Client: The target is the glycine cleavage system H protein from Xanthomonas campestris pv. campestris.

Target sequence: MSEIPGDLKFLKSHEWARVEGNGRVTVGISDHAQGLLGDLVYVELPAVGDTVQAGNGAAVVESVKAASDVYSPVTGTVVEVNASLSDKPETINEDAYGEGWIFVVEIDDKEQLNELLAPDDYAELLEDDAH

Starting binder: SEAEELMEEILNSMEIYARLYDRIMRKHRESGGEESEEDVYRLIFRILAKLLDYIDREIREFLASQ

Modelled complex:
Amino acid sequence: MSEIPGDLKFLKSHEWARVEGNGRVTVGISDHAQGLLGDLVYVELPAVGDTVQAGNGAAVVESVKAASDVYSPVTGTVVEVNASLSDKPETINEDAYGEGWIFVVEIDDKEQLNELLAPDDYAELLEDDAH
Amino acid sequence: SEAEELMEEILNSMEIYARLYDRIMRKHRESGGEESEEDVYRLIFRILAKLLDYIDREIREFLASQ
């Protein structure tokens, strides 16, 4: 069981969202998700300026054994991407909640954050899956 | 059997690599050469090296479990 940071919100598909307090939301995948994927070899980043929709694929992560869409937790505009992942995708394996962030979305409607899982709810989801 | 499952995992990893290679090369051609061909192949070979390391580990673990 990995620690679940208390300042994040989550999707059931294992993406995390950090609300930055300036209308921006940072997005990555959980430590659980990177563990399931294994060694990452490639990340397909969105472009700055792209519009993303909550629940739709915004990026792709690929490992030695699997590929997965990274779904956006929020609807908005991509304003920043972690370009270093193009050279070092394993940063996600090493620091999923920190340096392994993938993209940042600027949002207009903060009420969409209410649809995301709180850390305790996400932790409960992981415990149920570990049966 | 464990051996058949291992072979299927290996073949799956090779298929992933083949798709990645095709995608990376397609993006390179469509970008009008934004990245140098040398840099694109460095990425491709870095991915291949990671794949080979994974395959080697899986095979060694299987043999050690005998």
């Amino acid at each position: 069981m990995s620690e679940i940071p208390g300042d994040l919100k989550f999707l059931k598909s294992h993406e995390w969202a950090r609300v930055e307090g300036n209308g921006r939301v940072t997005v990555g995948i959980s430590d659980h998700a990177q563990g399931l994927l294994g060694d990452l070899v490639y990340v397909e980043l969105p472009a700055v300026g792209d519009t993303v929709q909550a629940g739709n694929g915004a990026a792709v992560v690929e490992s030695v054994k699997a590929a997965s869409d990274v779904y956006s937790p929020v609807t908005g505009t991509v304003v920043e991407v972690n370009a270093s992942l193009s050279d070092k995708p394993e940063t996600i394996n090493e620091d999923a909640y920190g340096e392994g962030w993938i993209f940042v979305v600027e949002i207009d409607d903060k009420e969409q954050l209410n649809e995301l899982l709180a850390p305790d709810d996400y932790a409960e989801l992981l415990e149920d899956d570990a049966h | 059997s464990e051996a058949e499952e291992l072979m299927e995992e290996i073949l799956n990893s090779m298929e992933i690599y083949a798709r990645l290679y095709d995608r990376i090369m397609r993006k390179h051609r469509e970008s009008g050469g934004e990245e140098s061909e040398e840099d694109v192949y460095r990425l491709i070979f870095r991915i291949l090296a990671k794949l080979l390391d994974y395959i080697d580990r899986e095979i060694r673990e299987f043999l050690a479990s005998q």

Consultant: Every structure and binding outcome here is a prediction from modeled complexes of the two proteins, not a measurement.

Client: The first mutant is S13N, in the binder's first helix. S13 hydrogen-bonds to the backbone of target V64. How does it fare?

Consultant: It comes out behind the starting design in the prediction. N13 keeps that bond, but contacts shift elsewhere, and binder N12 loses its hydrogen bond to the backbone of target K65. The longer side chain may nudge the helix against this loop. The starting design remains the incumbent, the best so far.

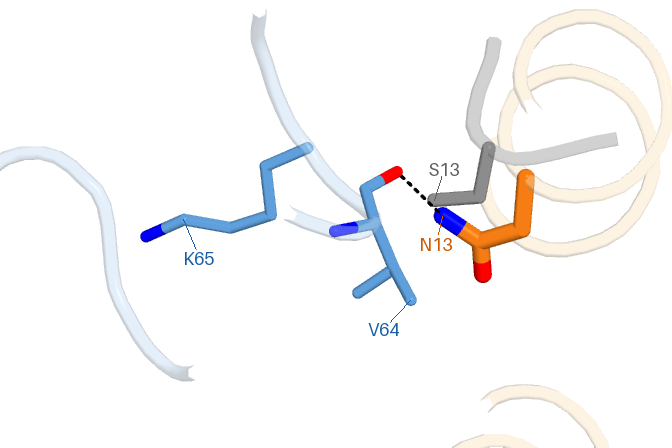
S13N beside target V64 and K65, with the old side chain gray, the new one orange and target residues blue. Here and below, any dashes link polar atoms that lie close in one sampled model; the description keeps to bonds found in a majority of the models.

Client: What about K50Y, in the second helix? K50 rests on target V41, hydrogen-bonds to the L40 backbone and forms a salt bridge with E90.

Consultant: Predicted binding is about the same, so K50 stays. Tyrosine keeps only the V41 packing, while binder L51 settles against target V64. Added nonpolar contact may offset the lost polar interactions.

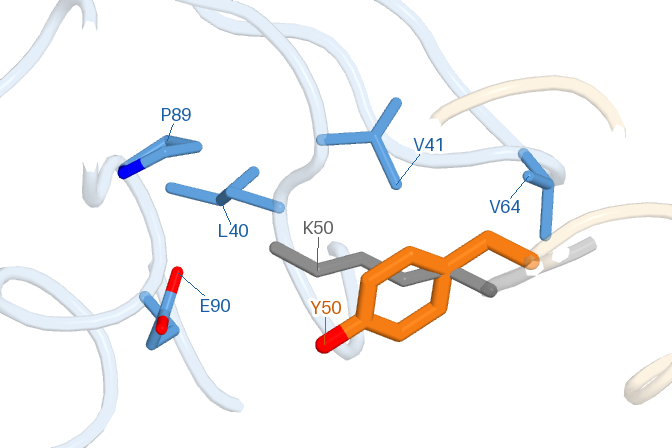
K50Y with target L40, V41, V64 and E90.

Client: Binder K27, in the first helix, hydrogen-bonds to target Y42. What does K27N do?

Consultant: It ties with the incumbent in the prediction and is not kept. The shorter asparagine only grazes Y42, which suggests the original hydrogen bond contributes little.

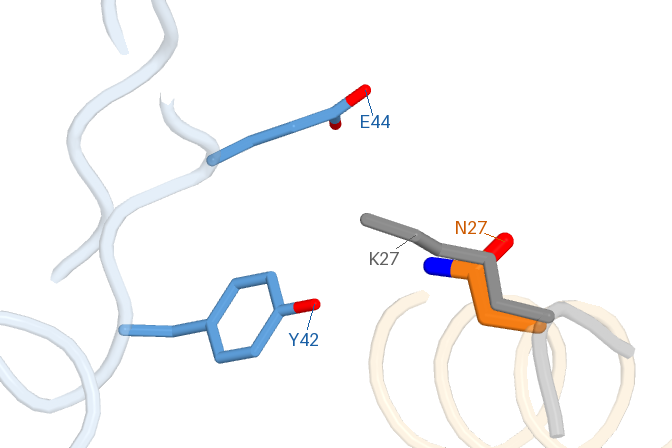
K27N near target Y42 and E44.

Client: And K27Y, replacing that same partner of target Y42 with a ring?

Consultant: Again the prediction hardly moves. Y27 hydrogen-bonds to target E44 instead. This position seems to tolerate quite different side chains, and lysine remains.

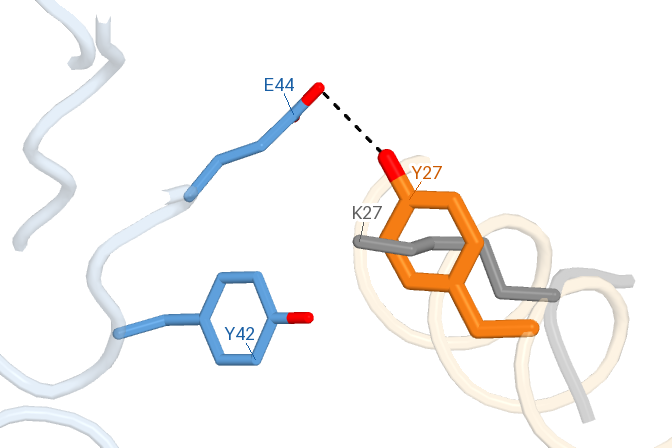
K27Y near target Y42 and E44.

Client: L20I changes a first-helix leucine that lies against target Y42 and E62. Does that matter?

Consultant: Not appreciably for predicted binding, so the incumbent stands. Isoleucine touches the same residues, and presumably offers much the same hydrophobic surface despite its different branching.

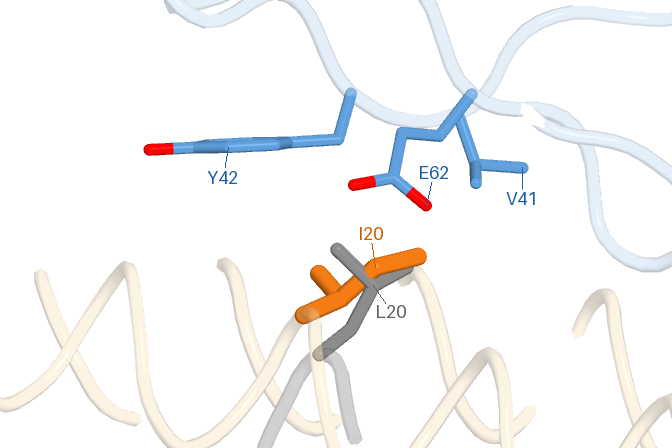
L20I with target V41, Y42 and E62.

Client: Next is R57Y. In the second helix, R57 forms a salt bridge with target D39.

Consultant: The mutant comes out level in the prediction and is set aside. Y57 has no lasting contact with the target. The salt bridge may be worth little, as is common for charge pairs exposed to water.

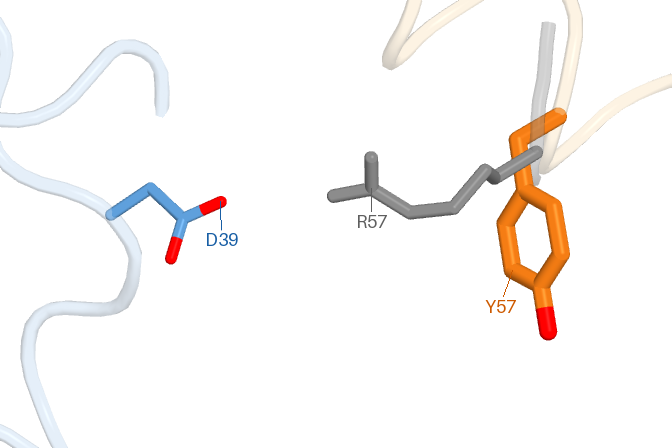
R57Y with target D39.

Client: How about L20N/L43Y/Y54L? Binder L20 touches target Y42 and E62, while in the second helix L43 meets target Y42 and Y54 meets target V64.

Consultant: This is predicted to weaken binding greatly, and is dropped. No reliable bound arrangement emerges, so there are no new contacts to interpret. Making position 20 polar and removing the ring at 54 could undermine separate packing sites, but the blame cannot be assigned to one substitution.

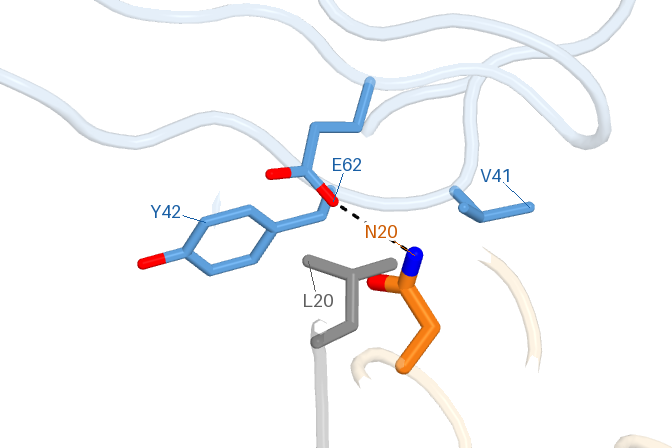
L20N, from the combined mutant, with target V41, Y42 and E62.

Client: K50W returns to the lysine that contacts target L40, V41 and E90. What happens?

Consultant: It comes out behind in the prediction, leaving the incumbent in place. Tryptophan lies against target D39 and V41, without lysine's hydrogen bond or salt bridge. Tyrosine loses those too at no evident cost, so the larger ring's bulk is the likelier problem.

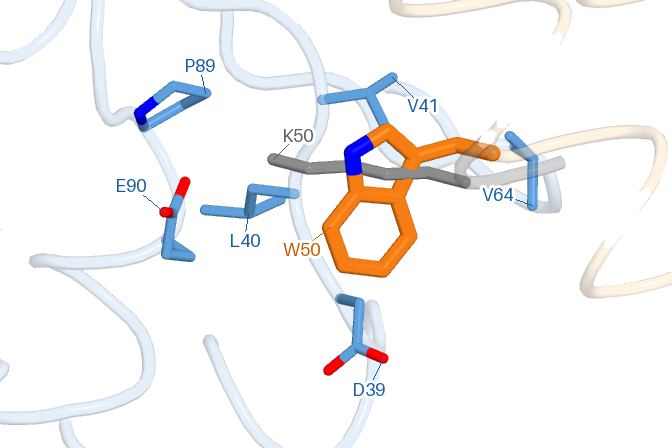
K50W with target D39, L40, V41 and E90.

Client: What does L43Y do alone, given that L43 sits against target Y42?

Consultant: Predicted binding is essentially unchanged, and leucine stays. Y43 keeps that packing and hydrogen-bonds to the backbone of target S86, while binder R46 and K50 lose their bonds to the target backbone, perhaps an even trade. By itself, then, L43Y does not explain the triple mutant's large drop.

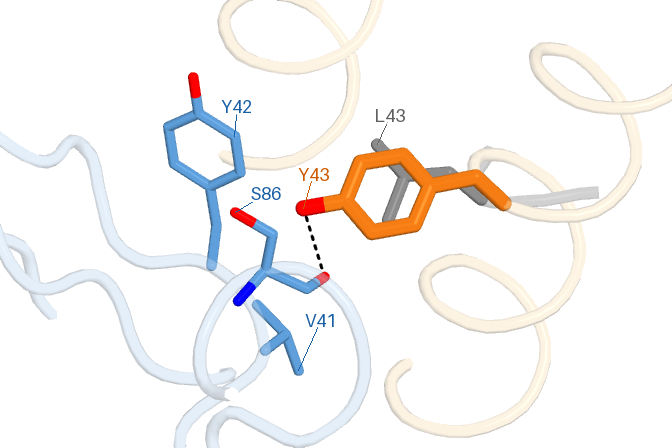
L43Y with target V41, Y42 and S86.

Client: L51, in the binder's second helix, only brushes target V64. What comes of L51M?

Consultant: It is predicted to strengthen binding, and this mutant becomes the incumbent. M51 now packs against V64. Methionine's longer, flexible side chain probably reaches a hydrophobic surface that branched leucine cannot cover well.

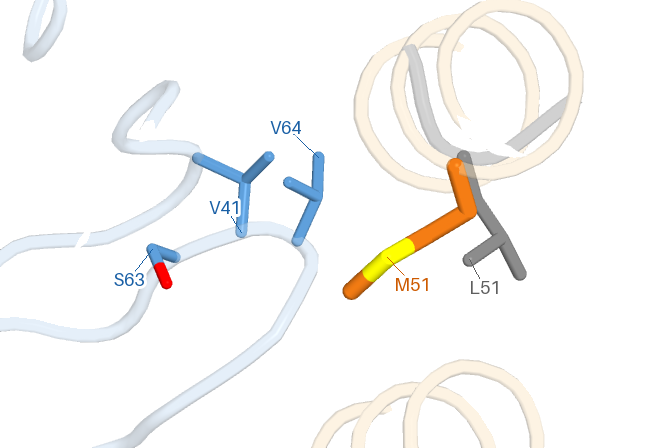
L51M with target V41, S63 and V64.

Client: With M51 in place, second-helix R46 makes only glancing contact with target S86 and D87. How does R46S compare?

Consultant: The prediction puts it on a par with the incumbent, so it is not adopted. Serine makes no persistent target contact, and the arginine apparently has little to lose.

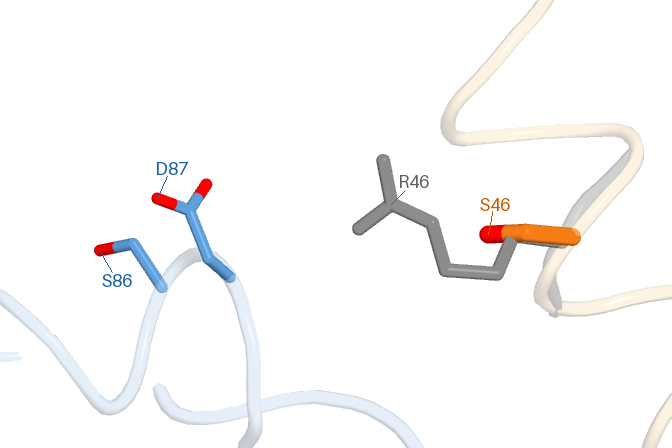
R46S with target S86 and D87.

Client: Now S13N/L20V/L43K. Binder S13 bonds to the target's V64 backbone, L20 lies against target Y42 and E62, and L43 now scarcely reaches Y42.

Consultant: This comes out slightly ahead in the prediction, and all three join M51 in the incumbent. N13 and V20 preserve their predecessors' contacts, while K43 forms a salt bridge with target D87. Binder M51 gains packing on target V41, and binder R23 on target Y42. Against that, binder R57 loses its salt bridge, and E35, in the binder's loop, sits near the like-charged D87.

The new charge pair may help, but no substitution is isolated here. Since S13N alone falls behind in the starting design, it may be either outweighed or better accommodated in this setting.

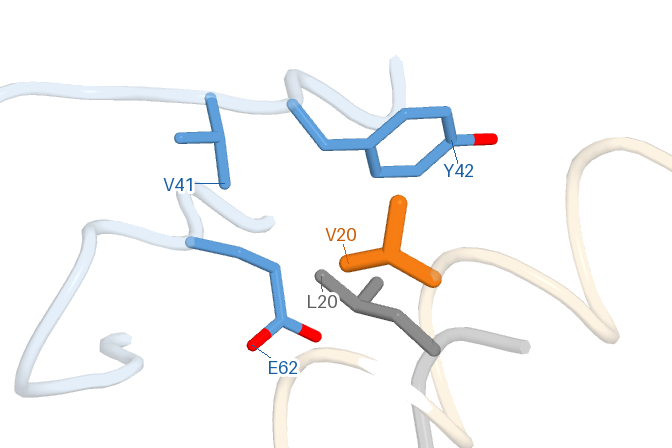
L20V, from the combined mutant, with target V41, Y42 and E62.

Client: E8R reverses a charge in the first helix, where E8 has no stable target contact. Any effect?

Consultant: None to speak of in the prediction, and E8 stays. Arginine does not engage the target either, so it is probably too distant to benefit from the target's acidic residues.

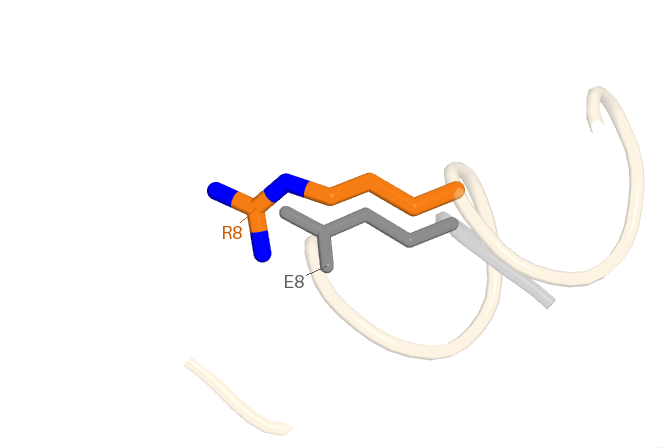
E8R, with no target residue close enough to draw.

Client: And I47L? In the second helix, I47 rests against target V41.

Consultant: That substitution is predicted to weaken binding and is rejected. Leucine still touches V41, but binder V20 loses its packing on target E62, and binder I24 on target Y42, although other contacts appear. With size and hydrophobicity so similar, isoleucine's shape may be what helps seat both helices.

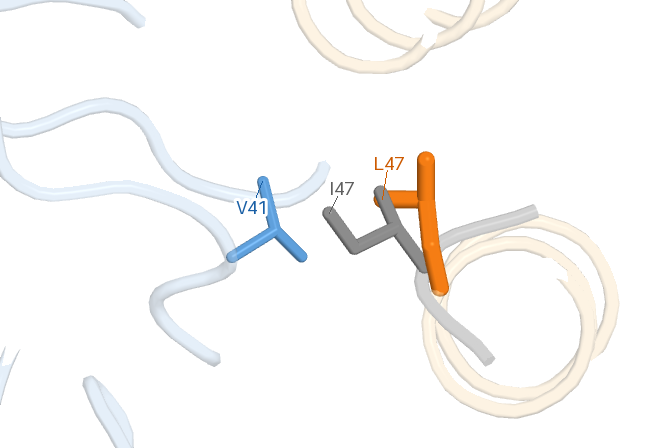
I47L with target V41.

Client: N12Q lengthens a first-helix side chain that hydrogen-bonds to the backbone of target K65. Where does it land?

Consultant: Roughly even with the incumbent in the prediction, so N12 remains. Glutamine only skims target K65 and A66, suggesting that this hydrogen bond is dispensable.

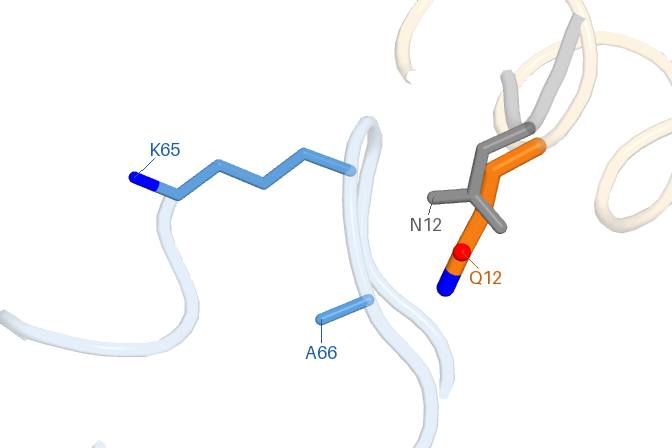
N12Q with target K65 and A66.

Client: What about N13F/I47F/Y54L? Binder N13 bonds to the backbone of target V64, I47 touches target V41, and Y54 lies against target V64 and K65.

Consultant: It comes out far behind in the prediction and is discarded. The binder's placement is too uncertain for contacts to explain why. The phenylalanines may crowd the interface, and leucine may cover the loop poorly. Both severe setbacks share Y54L, which makes it a suspect, but it never appears alone.

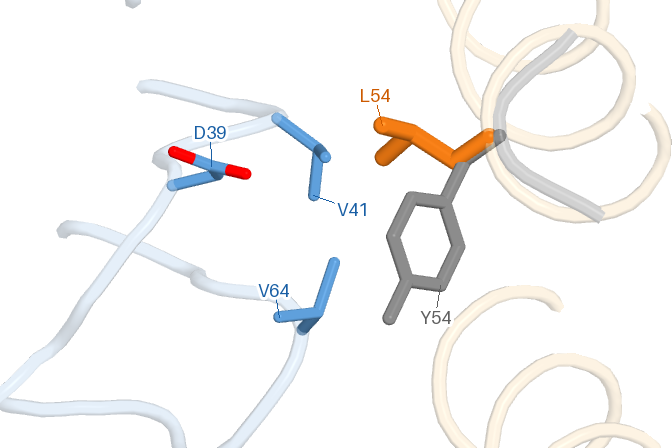
Y54L, with the old binder laid onto the new pose, near target D39, V41 and V64.

Client: In the incumbent, K50 touches target V41 and pairs with target E90. How does K50I do?

Consultant: It is predicted to strengthen binding slightly and is carried forward. I50 keeps the V41 packing and gives up the salt bridge. A compact hydrophobic side chain may suit this valine better than the rings do, given that tyrosine ties and tryptophan falls behind, though those comparisons use the starting design.

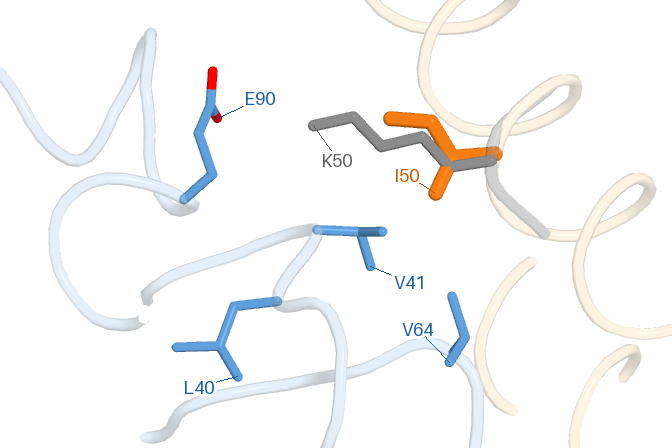
K50I with target L40, V41, V64 and E90.

Client: D22E alters a first-helix residue with no consistent target contact. What is the outcome?

Consultant: Predicted binding stays about where it is, and D22 is retained. Glutamate carries the same charge and also makes no regular contact, so the target probably sees little difference.

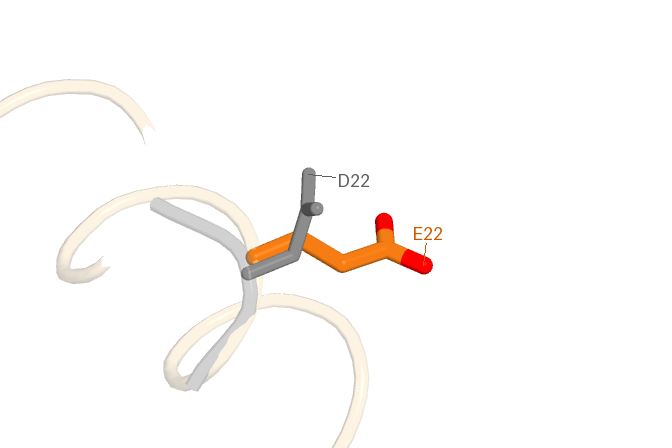
D22E, with no target residue near enough to show.

Client: Which design is best overall?

Consultant: The incumbent carrying S13N/L20V/L43K/K50I/L51M. It comes out far ahead of the start in the prediction, with moderate confidence in its modeled interface.

Final binder: SEAEELMEEILNNMEIYARVYDRIMRKHRESGGEESEEDVYRKIFRILAIMLDYIDREIREFLASQ

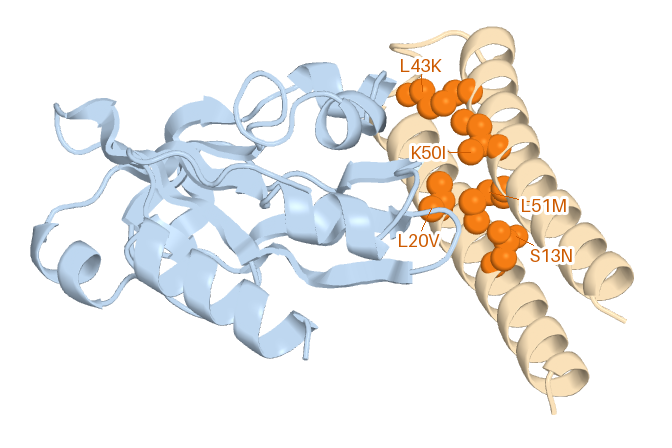
The whole final complex, with the target pale blue, the binder pale orange and side chains that differ from the start as orange spheres.

Client: So what does this target want from a binder?

Consultant: The predictions favor well-fitted hydrophobic cover for target V41 and V64, supplied by the binder's second helix. That means isoleucine at 47, a compact nonpolar residue at 50 and methionine at 51, the clearest single gain. Tyrosine at 54 is probably worth keeping too. On the first helix, aliphatic residues at 20 and 24 meet target Y42, I16 lies on target K65 and A66, and a small polar residue at 13 bonds to the target's V64 backbone.

Around that core, the favored design pairs binder R19, R23 and K43 with target E62, E44 and D87, respectively, though none of these pairs is tested separately. The substitutions at binder positions 8, 12, 22, 27, 46 and 57 make little predicted difference. The predictions argue against tryptophan at 50, leucine at 47, S13N on its own, and combinations that replace Y54 while making position 20 polar or putting large rings at 13 and 47.